The target is a tetracyclin repressor-like C-terminal domain-containing protein from Amycolatopsis.

Target sequence: MPDSGTLRDDLLAYATSLAKYLTSPAGNALDRTLASAGDDPITQQLRDQYWDARYAQPGQIAAWAVKRGELPEATDPRFVLELLVAPPHFRIVLTREPLDPDLPARIVDALLHGLLPAADGPPRSRLS

Starting minibinder sequence: SREEVLRLYKRIKRAAYELYLEGLTRREIIPRLLRRYAEAFRDWGMTEDDARFFLREVAIMVKRQYNREHGLDDDDDDDDDDDDDRRRRRRRR

Computed backbone of the complex, before any changes:
Amino acid sequence: MPDSGTLRDDLLAYATSLAKYLTSPAGNALDRTLASAGDDPITQQLRDQYWDARYAQPGQIAAWAVKRGELPEATDPRFVLELLVAPPHFRIVLTREPLDPDLPARIVDALLHGLLPAADGPPRSRLS
Amino acid sequence: SREEVLRLYKRIKRAAYELYLEGLTRREIIPRLLRRYAEAFRDWGMTEDDARFFLREVAIMVKRQYNREHGLDDDDDDDDDDDDDRRRRRRRR
């Protein structure tokens, strides 16, 4: 089965960079600090801005893949980003497990198997 | 410390905004911030790749804030340079 190449490579590169960054002392500390900080409006605004930025790069990747026809037009890019981002964050920041060098590839491959068009295909959602 | 991490993060965000006000692009902002804060990133234990990851996220976030405050489109960031080139070439004067 040929690799789609562009989408997979882009998601893998991002997930690999994210996982490495989360193991760095500063990346880990910033994520934990914002997660455990209080609920005052200034802190909440900063936390919201931080997570919006976290999703922006893989969001561009997903949006371009939809534009190129590599992902369905009905794809929810935010959902793709959550599936991509959450496992490294959970393992590295929350449970503090050692970096599994295969984790980025396993995440991306699981996403692509679940995001590729099914054999019986959903209806054309844009025309429905 | 956690307080130091948040202070540096906020300072770098502010520096990025000021660079956008000066007319720099996202691609120009990252090398400048990397140089300006190189010592802080080293003290923070970041590799250069980690610092670039961090600064890319800051630059994106701050550009969205800048665009909102100036009435610009966020969703066309990846197409803005192409549209500007086409508009400039179509606009002969």

Every structure described here, and every gain, loss or tie, is a computed estimate rather than a measurement.

## Step 1: W44F

W44F leaves predicted binding about the same. Trp44, in the binder's second helix, rests against target Ala26, which the smaller phenylalanine only grazes. Nearby, target Lys20 trades its bonds to binder Thr47 and Asp50 for a salt bridge to binder Asp49, and binder Met46 leaves target Tyr21. The starting sequence remains the working design.

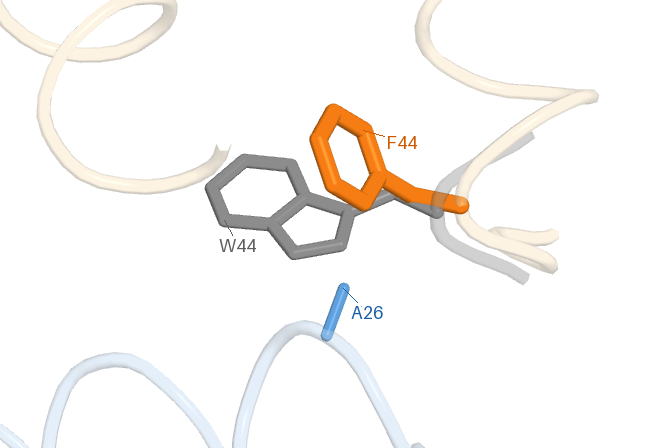
W44F beside target Ala26, with the old side chain in gray, the new one in orange and the target in blue. These views use one predicted model apiece and draw its polar contacts as dashes; the text follows the consensus of the predictions, so the two can differ.

## Step 2: Y9Q

Y9Q is predicted to impair binding severely and is dropped. Tyr9, in the binder's first helix, lies against target Leu30, Leu46 and Tyr50, whereas the glutamine variant cannot be placed reliably on the target. A flexible polar amide is probably a poor substitute for a broad ring on this hydrophobic patch.

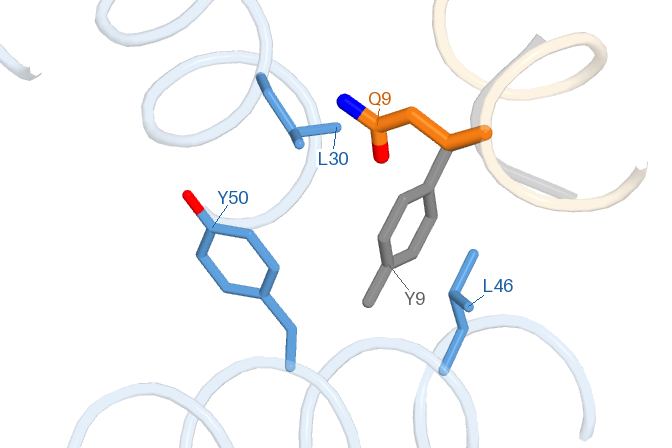
Y9Q, laid onto the earlier pose, with target Leu30, Leu46 and Tyr50.

## Step 3: V5L

The calculation favors V5L, which enters the working design. In the binder's first helix, Val5 meets target Leu30, and the longer leucine reaches Ala29 as well. Elsewhere, binder Thr47 and Asp50 release target Lys20, and Asp50 forms a hydrogen bond to target Ser24. Fuller coverage of a nonpolar surface may explain the gain, although the polar rearrangement could also contribute.

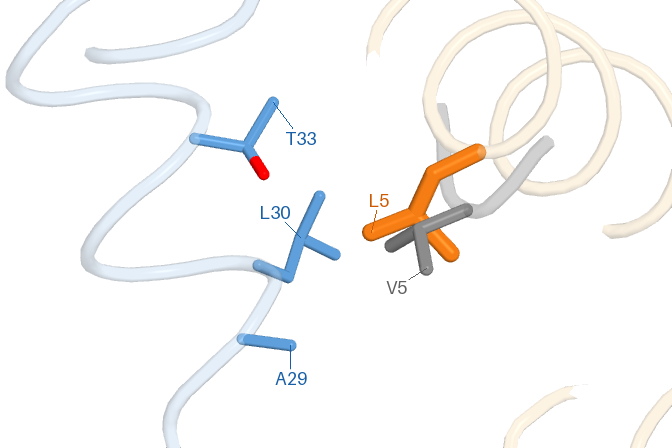
V5L with target Ala29, Leu30 and Thr33.

## Step 4: L6D, M46L, D49E and E57I

Together, L6D, M46L, D49E and E57I come out far behind in the prediction, with no dependable pose, and none is kept. In the working design, binder Leu6 sits against target Thr33, Leu34 and Leu46, while binder Glu57 forms a salt bridge with target Arg54. The changes would put a charge on a largely nonpolar surface and deprive the arginine of its partner. Either could be costly, but their effects cannot be separated from those at binder Met46, which contacts target Tyr21, or the binder's peripheral Asp49.

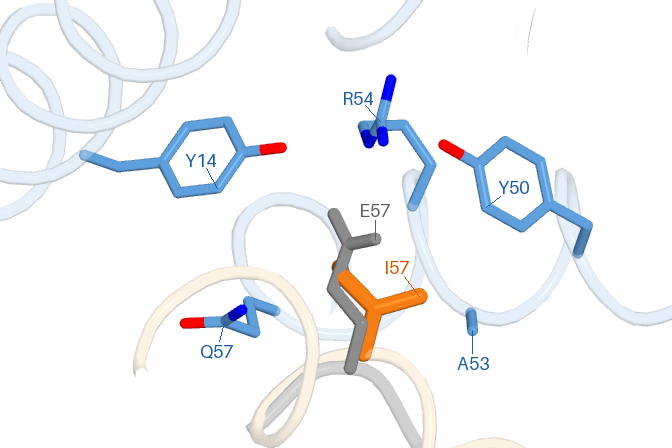
E57I, laid onto the earlier pose, with target Tyr14, Tyr50, Ala53, Arg54 and Gln57.

## Step 5: L5V and T47D

L5V with T47D comes out level in the prediction, so the working design stands. In a shifted pose, binder Val5 contacts target Ala29 and Leu30, as leucine does. Binder loop residue Thr47 has no steady partner, but Asp47 forms a salt bridge to target Lys20, joined by binder Asp50. These charge pairs may offset the smaller side chain at position 5 and the lost contacts with target Ser24, Leu34 and Ala53.

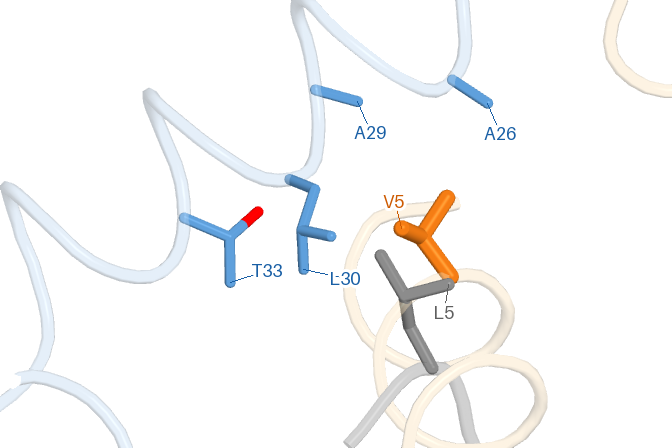
L5V with target Ala26, Ala29, Leu30 and Thr33.

## Step 6: D50Q and D73P

The calculation is indifferent to D50Q with D73P, and neither is retained. In the binder's third helix, Asp50 touches target Tyr21 and hydrogen-bonds to Ser24. The longer, neutral Gln50 lies against both and bonds instead to target Thr23 and the Lys20 backbone. The pose shifts and binder Met61 loses target Ala53, perhaps cancelling any benefit. Binder loop position 73 makes no lasting contact in either form.

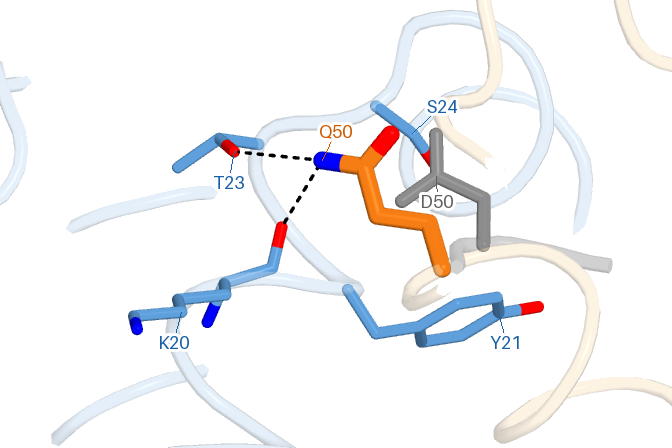
D50Q with target Lys20, Tyr21, Thr23 and Ser24.

## Step 7: L5K, F53V, I60L and R92K

The combination of L5K, F53V, I60L and R92K is strongly disfavored by the calculation and is discarded. No trustworthy pose emerges, leaving only the old contacts as clues. Binder Phe53 nestles among target Tyr14, Ser17, Leu18 and Tyr21, a site valine probably cannot fill, and binder Lys5 would bring a charge to target Ala29 and Leu30. Both are likelier causes than the conservative changes at binder Ile60, beside target Ala56 and Gln57, and at the binder's unengaged Arg92.

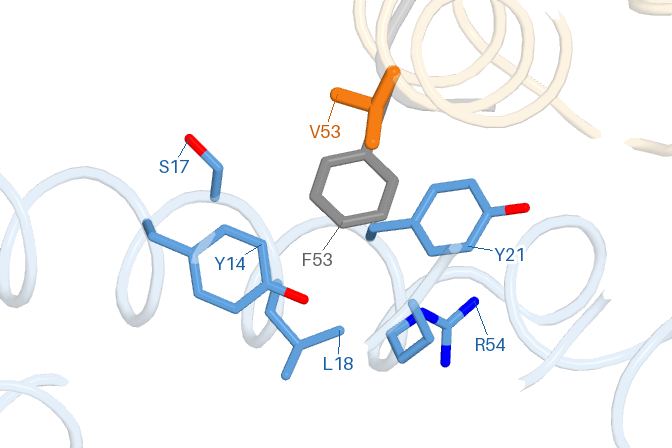
F53V, laid onto the earlier pose, with target Tyr14, Ser17, Leu18, Tyr21 and Arg54.

## Step 8: Y9F and F54Q

Pairing Y9F with F54Q is predicted to impair binding, and the working design is unchanged. Binder Phe9 keeps the tyrosine's contacts with target Leu30 and Tyr50 but loses Leu46. Binder Gln54 stays against target Tyr21, like the phenylalanine it replaces, and adds a hydrogen bond to it. As the pose moves, binder Glu57 gains a bond to target Gln57, while contacts with target Leu34 and Ser24 lapse. The new hydrogen bonds apparently do not repay the losses, though neither change can be blamed alone.

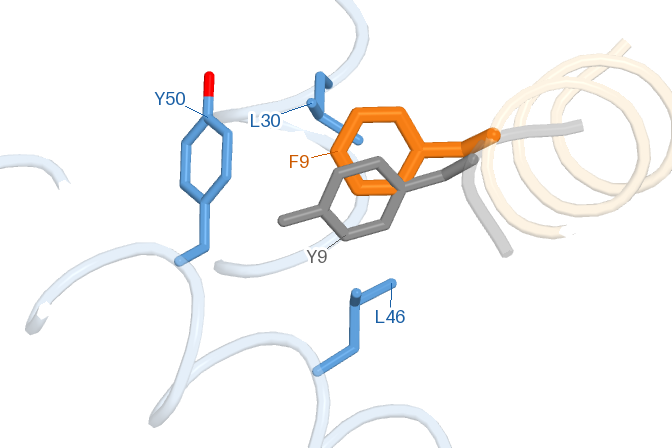
Y9F with target Leu30, Leu46 and Tyr50.

## Step 9: R2Y, L6F, D50H and R64L

With R2Y, L6F, D50H and R64L, the binder falls far behind in the prediction, and the set is rejected. Binder position 2 still meets target Thr33, and position 64 still only skims target Ala56. Binder Phe6 exchanges target Thr33 for Thr43, while binder His50 touches target Ser24 without the former hydrogen bond. Bulkier rings may displace the first helix, since binder Leu5 loses target Ala29 and binder Tyr9 loses target Leu30.

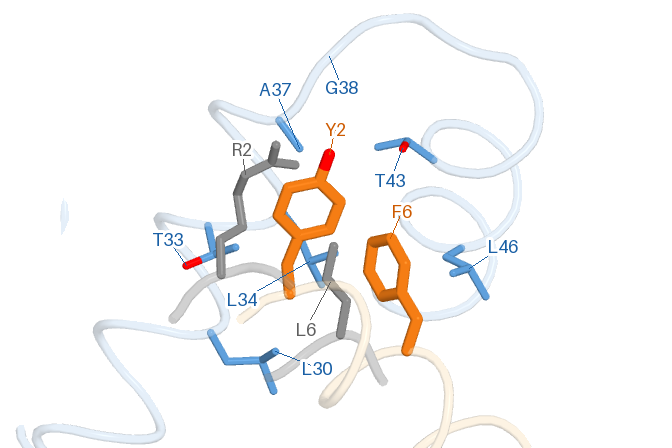
L6F and R2Y with target residues including Leu30, Thr33, Leu34, Thr43 and Leu46.

## Step 10: D84M and R92N

D84M and R92N make no appreciable difference to predicted binding and are not carried forward. Both lie in the binder's highly charged tail, and neither position holds a target contact before or after, although the pose shifts. These charges seem to matter little for recognition.

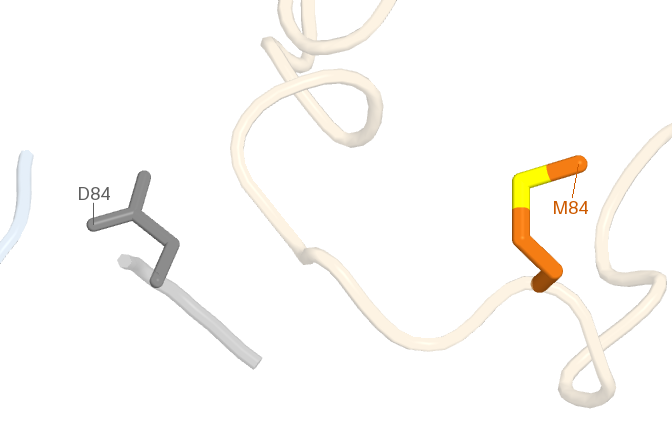
D84M, with the old binder laid onto the new pose and no target residue near enough to draw.

## Step 11: L6M, K13R, D50Q and R56M

L6M, K13R, D50Q and R56M are together predicted to improve binding, and all join the working design. Binder Gln50 again bonds to target Thr23 and the Lys20 backbone, and binder Met56 settles against target Gln57, which arginine hardly reaches. The first helix gives up contacts in the shifted pose: Met6 retains only target Thr33, and Arg13 lacks the lysine's hydrogen bond to target Gln49. Since the same glutamine bonds bring no net gain in step 6, the benefit probably depends on the accompanying changes.

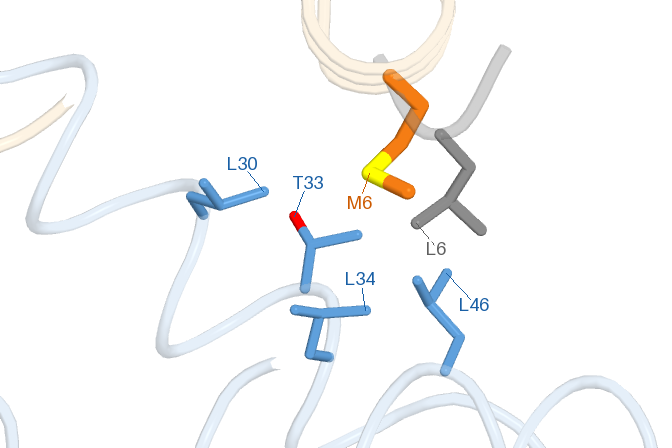
L6M with target Leu30, Thr33, Leu34 and Leu46.

## Step 12: W44F and M61I

The calculation disfavors W44F with M61I, so both are set aside. Binder Phe44 preserves the contact with target Ala26. In the third helix, binder Met61 lies against target Gln49 and Tyr50, whereas the shorter, branched isoleucine meets Gln49 and Ala53. W44F alone is neutral in step 1, which points toward the loss of target Tyr50 as the cause, though that test uses a different background.

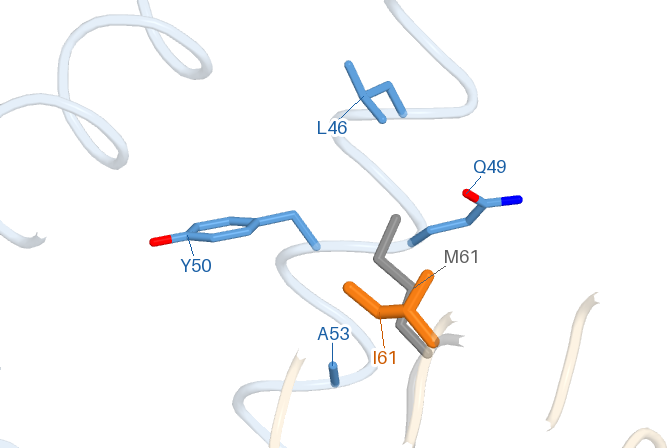
M61I with target Leu46, Gln49, Tyr50 and Ala53.

## Step 13: M6L and Q50D

The reversions M6L and Q50D are predicted to impair binding greatly and are not adopted. Binder position 6 contacts target Thr33 either way. Binder Asp50, however, loses the glutamine's hydrogen bonds and only brushes target Lys20, Tyr21 and Ser24, while binder Trp44 parts from target Ala26. Aspartate is shorter and has no side-chain hydrogen-bond donor, which suggests that Gln50 matters in this background, although the pair does not isolate it.

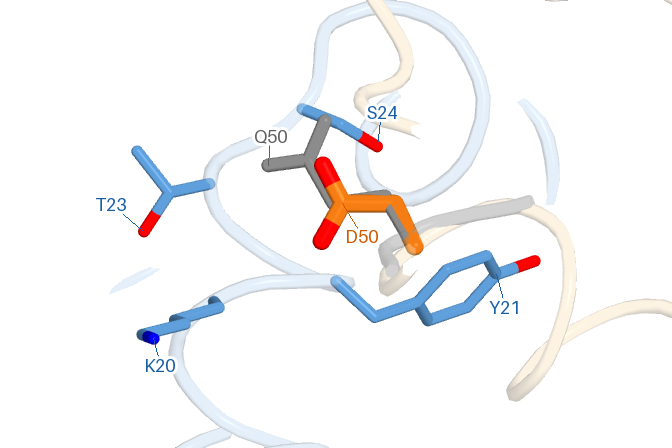
Q50D with target Lys20, Tyr21, Thr23 and Ser24.

## Step 14: F54G and D76G

F54G with D76G comes out ahead in the prediction, and both pass into the working design. Binder Phe54 contacts target Tyr21 and Leu30, whereas glycine scarcely reaches Tyr21; binder position 76 has no steady contact in either form. Meanwhile, binder Trp44 gains target Pro25, binder Met46 gains target Ser24, and binder Glu57 loses target Ala53. Removing the ring may let neighboring residues settle closer, but the contacts at the changed positions do not themselves explain the gain.

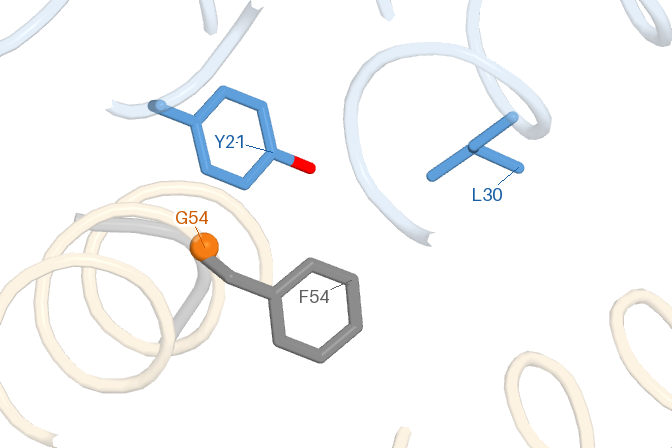
F54G with target Tyr21 and Leu30.

## Step 15: D78E

D78E is neutral in the calculation and is left out. Asp78, in the binder's tail, has no stable partner, and the longer glutamate makes only glancing contact with target Gln60. Extending the same charge by a methylene group appears to add little here.

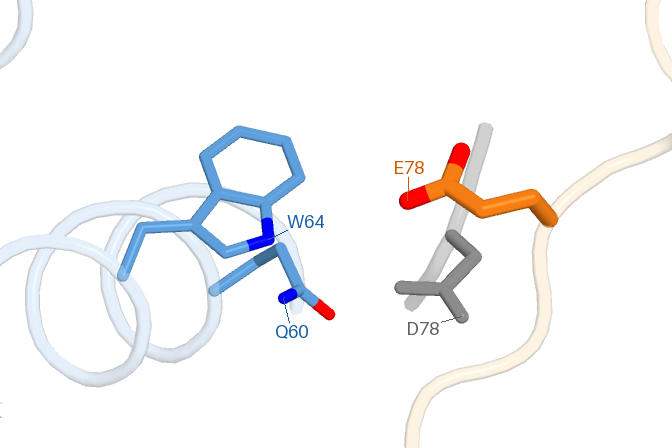
D78E with target Gln60 and Trp64.

## Step 16: F53V and G54I

The prediction puts F53V with G54I far behind the working design, which is retained. The variant has no reliable placement, as in step 7, which also contains F53V. This recurrence suggests that the binder needs its ring against target Tyr14, Ser17, Leu18 and Tyr21. A branched Ile54 might also fit poorly where the binder's glycine just reaches target Tyr21, though earlier designs accommodate phenylalanine there.

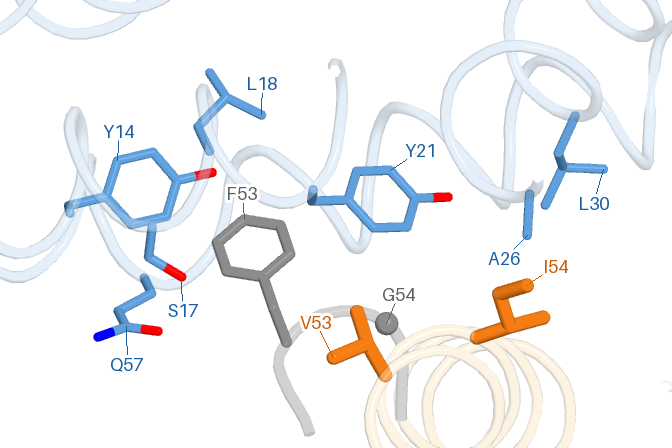
F53V and G54I, laid onto the earlier pose, with target residues including Tyr14, Ser17, Leu18, Tyr21 and Leu30.

## Step 17: R2Q

Predicted binding is essentially unchanged by R2Q, and the working design keeps arginine. At the start of the binder's first helix, Arg2 leans on target Thr33, while glutamine makes only marginal contact. This peripheral interaction seems to contribute little.

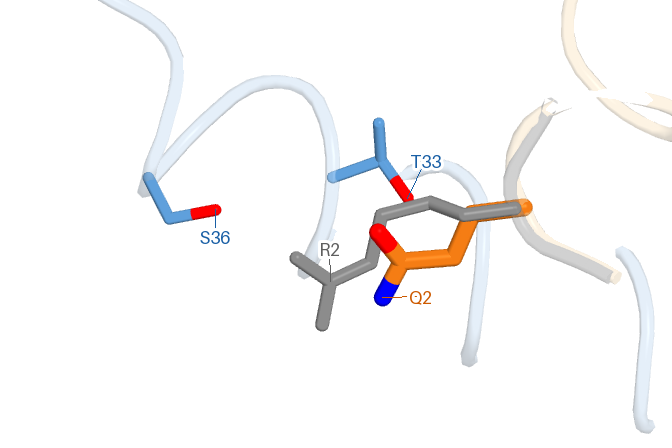
R2Q with target Thr33 and Ser36.

## What the target asks of a binder

The best design overall is that of step 14, which carries V5L, L6M, K13R, D50Q, F54G, R56M and D76G. It comes out far ahead of the start in the prediction, with a confidently modelled interface.

Final sequence: SREELMRLYKRIRRAAYELYLEGLTRREIIPRLLRRYAEAFRDWGMTEDQARFGLMEVAIMVKRQYNREHGLDDDGDDDDDDDDDRRRRRRRR

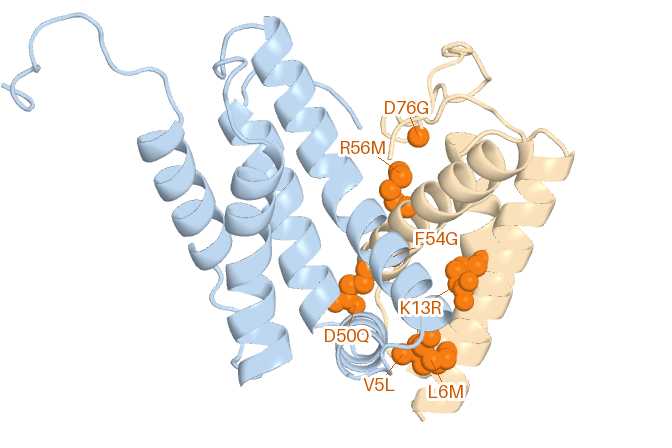
The whole final complex, with the target in pale blue, the binder in pale orange and side chains that differ from the start as orange spheres.

The predictions favor a first helix that covers the target surface around Ala29, Leu30, Thr33 and Leu46 with largely nonpolar side chains: leucine at binder position 5, methionine at 6 and tyrosine at 9. Changes made singly support Leu5 and Tyr9, while the case for Met6 rests on combinations. Binder Trp44 and Met46 extend the coverage over target Tyr21, Ser24, Pro25 and Ala26.

In the third helix, where the evidence also comes from combined changes, the predictions favor an aromatic Phe53 against target Tyr14, Leu18 and Tyr21, with glycine beside it at 54. Binder Gln50 supplies an amide that reaches the backbone of target Lys20, and binder Glu57 a negative charge for target Arg54. Binder Ile60 and the unbranched Met61 cover target Gln49, Tyr50, Ala53 and Ala56, and binder Arg64 bonds to the backbone of target Asp52.

The calculation disfavors glutamine at binder position 9, as well as combinations that put charge at 5 or 6, a ring at 6, valine at 53, or isoleucine at 57 or 61. Changes confined to the tail make no predicted difference, and extra hydrogen bonds or salt bridges do not dependably help when nonpolar contact is lost alongside them.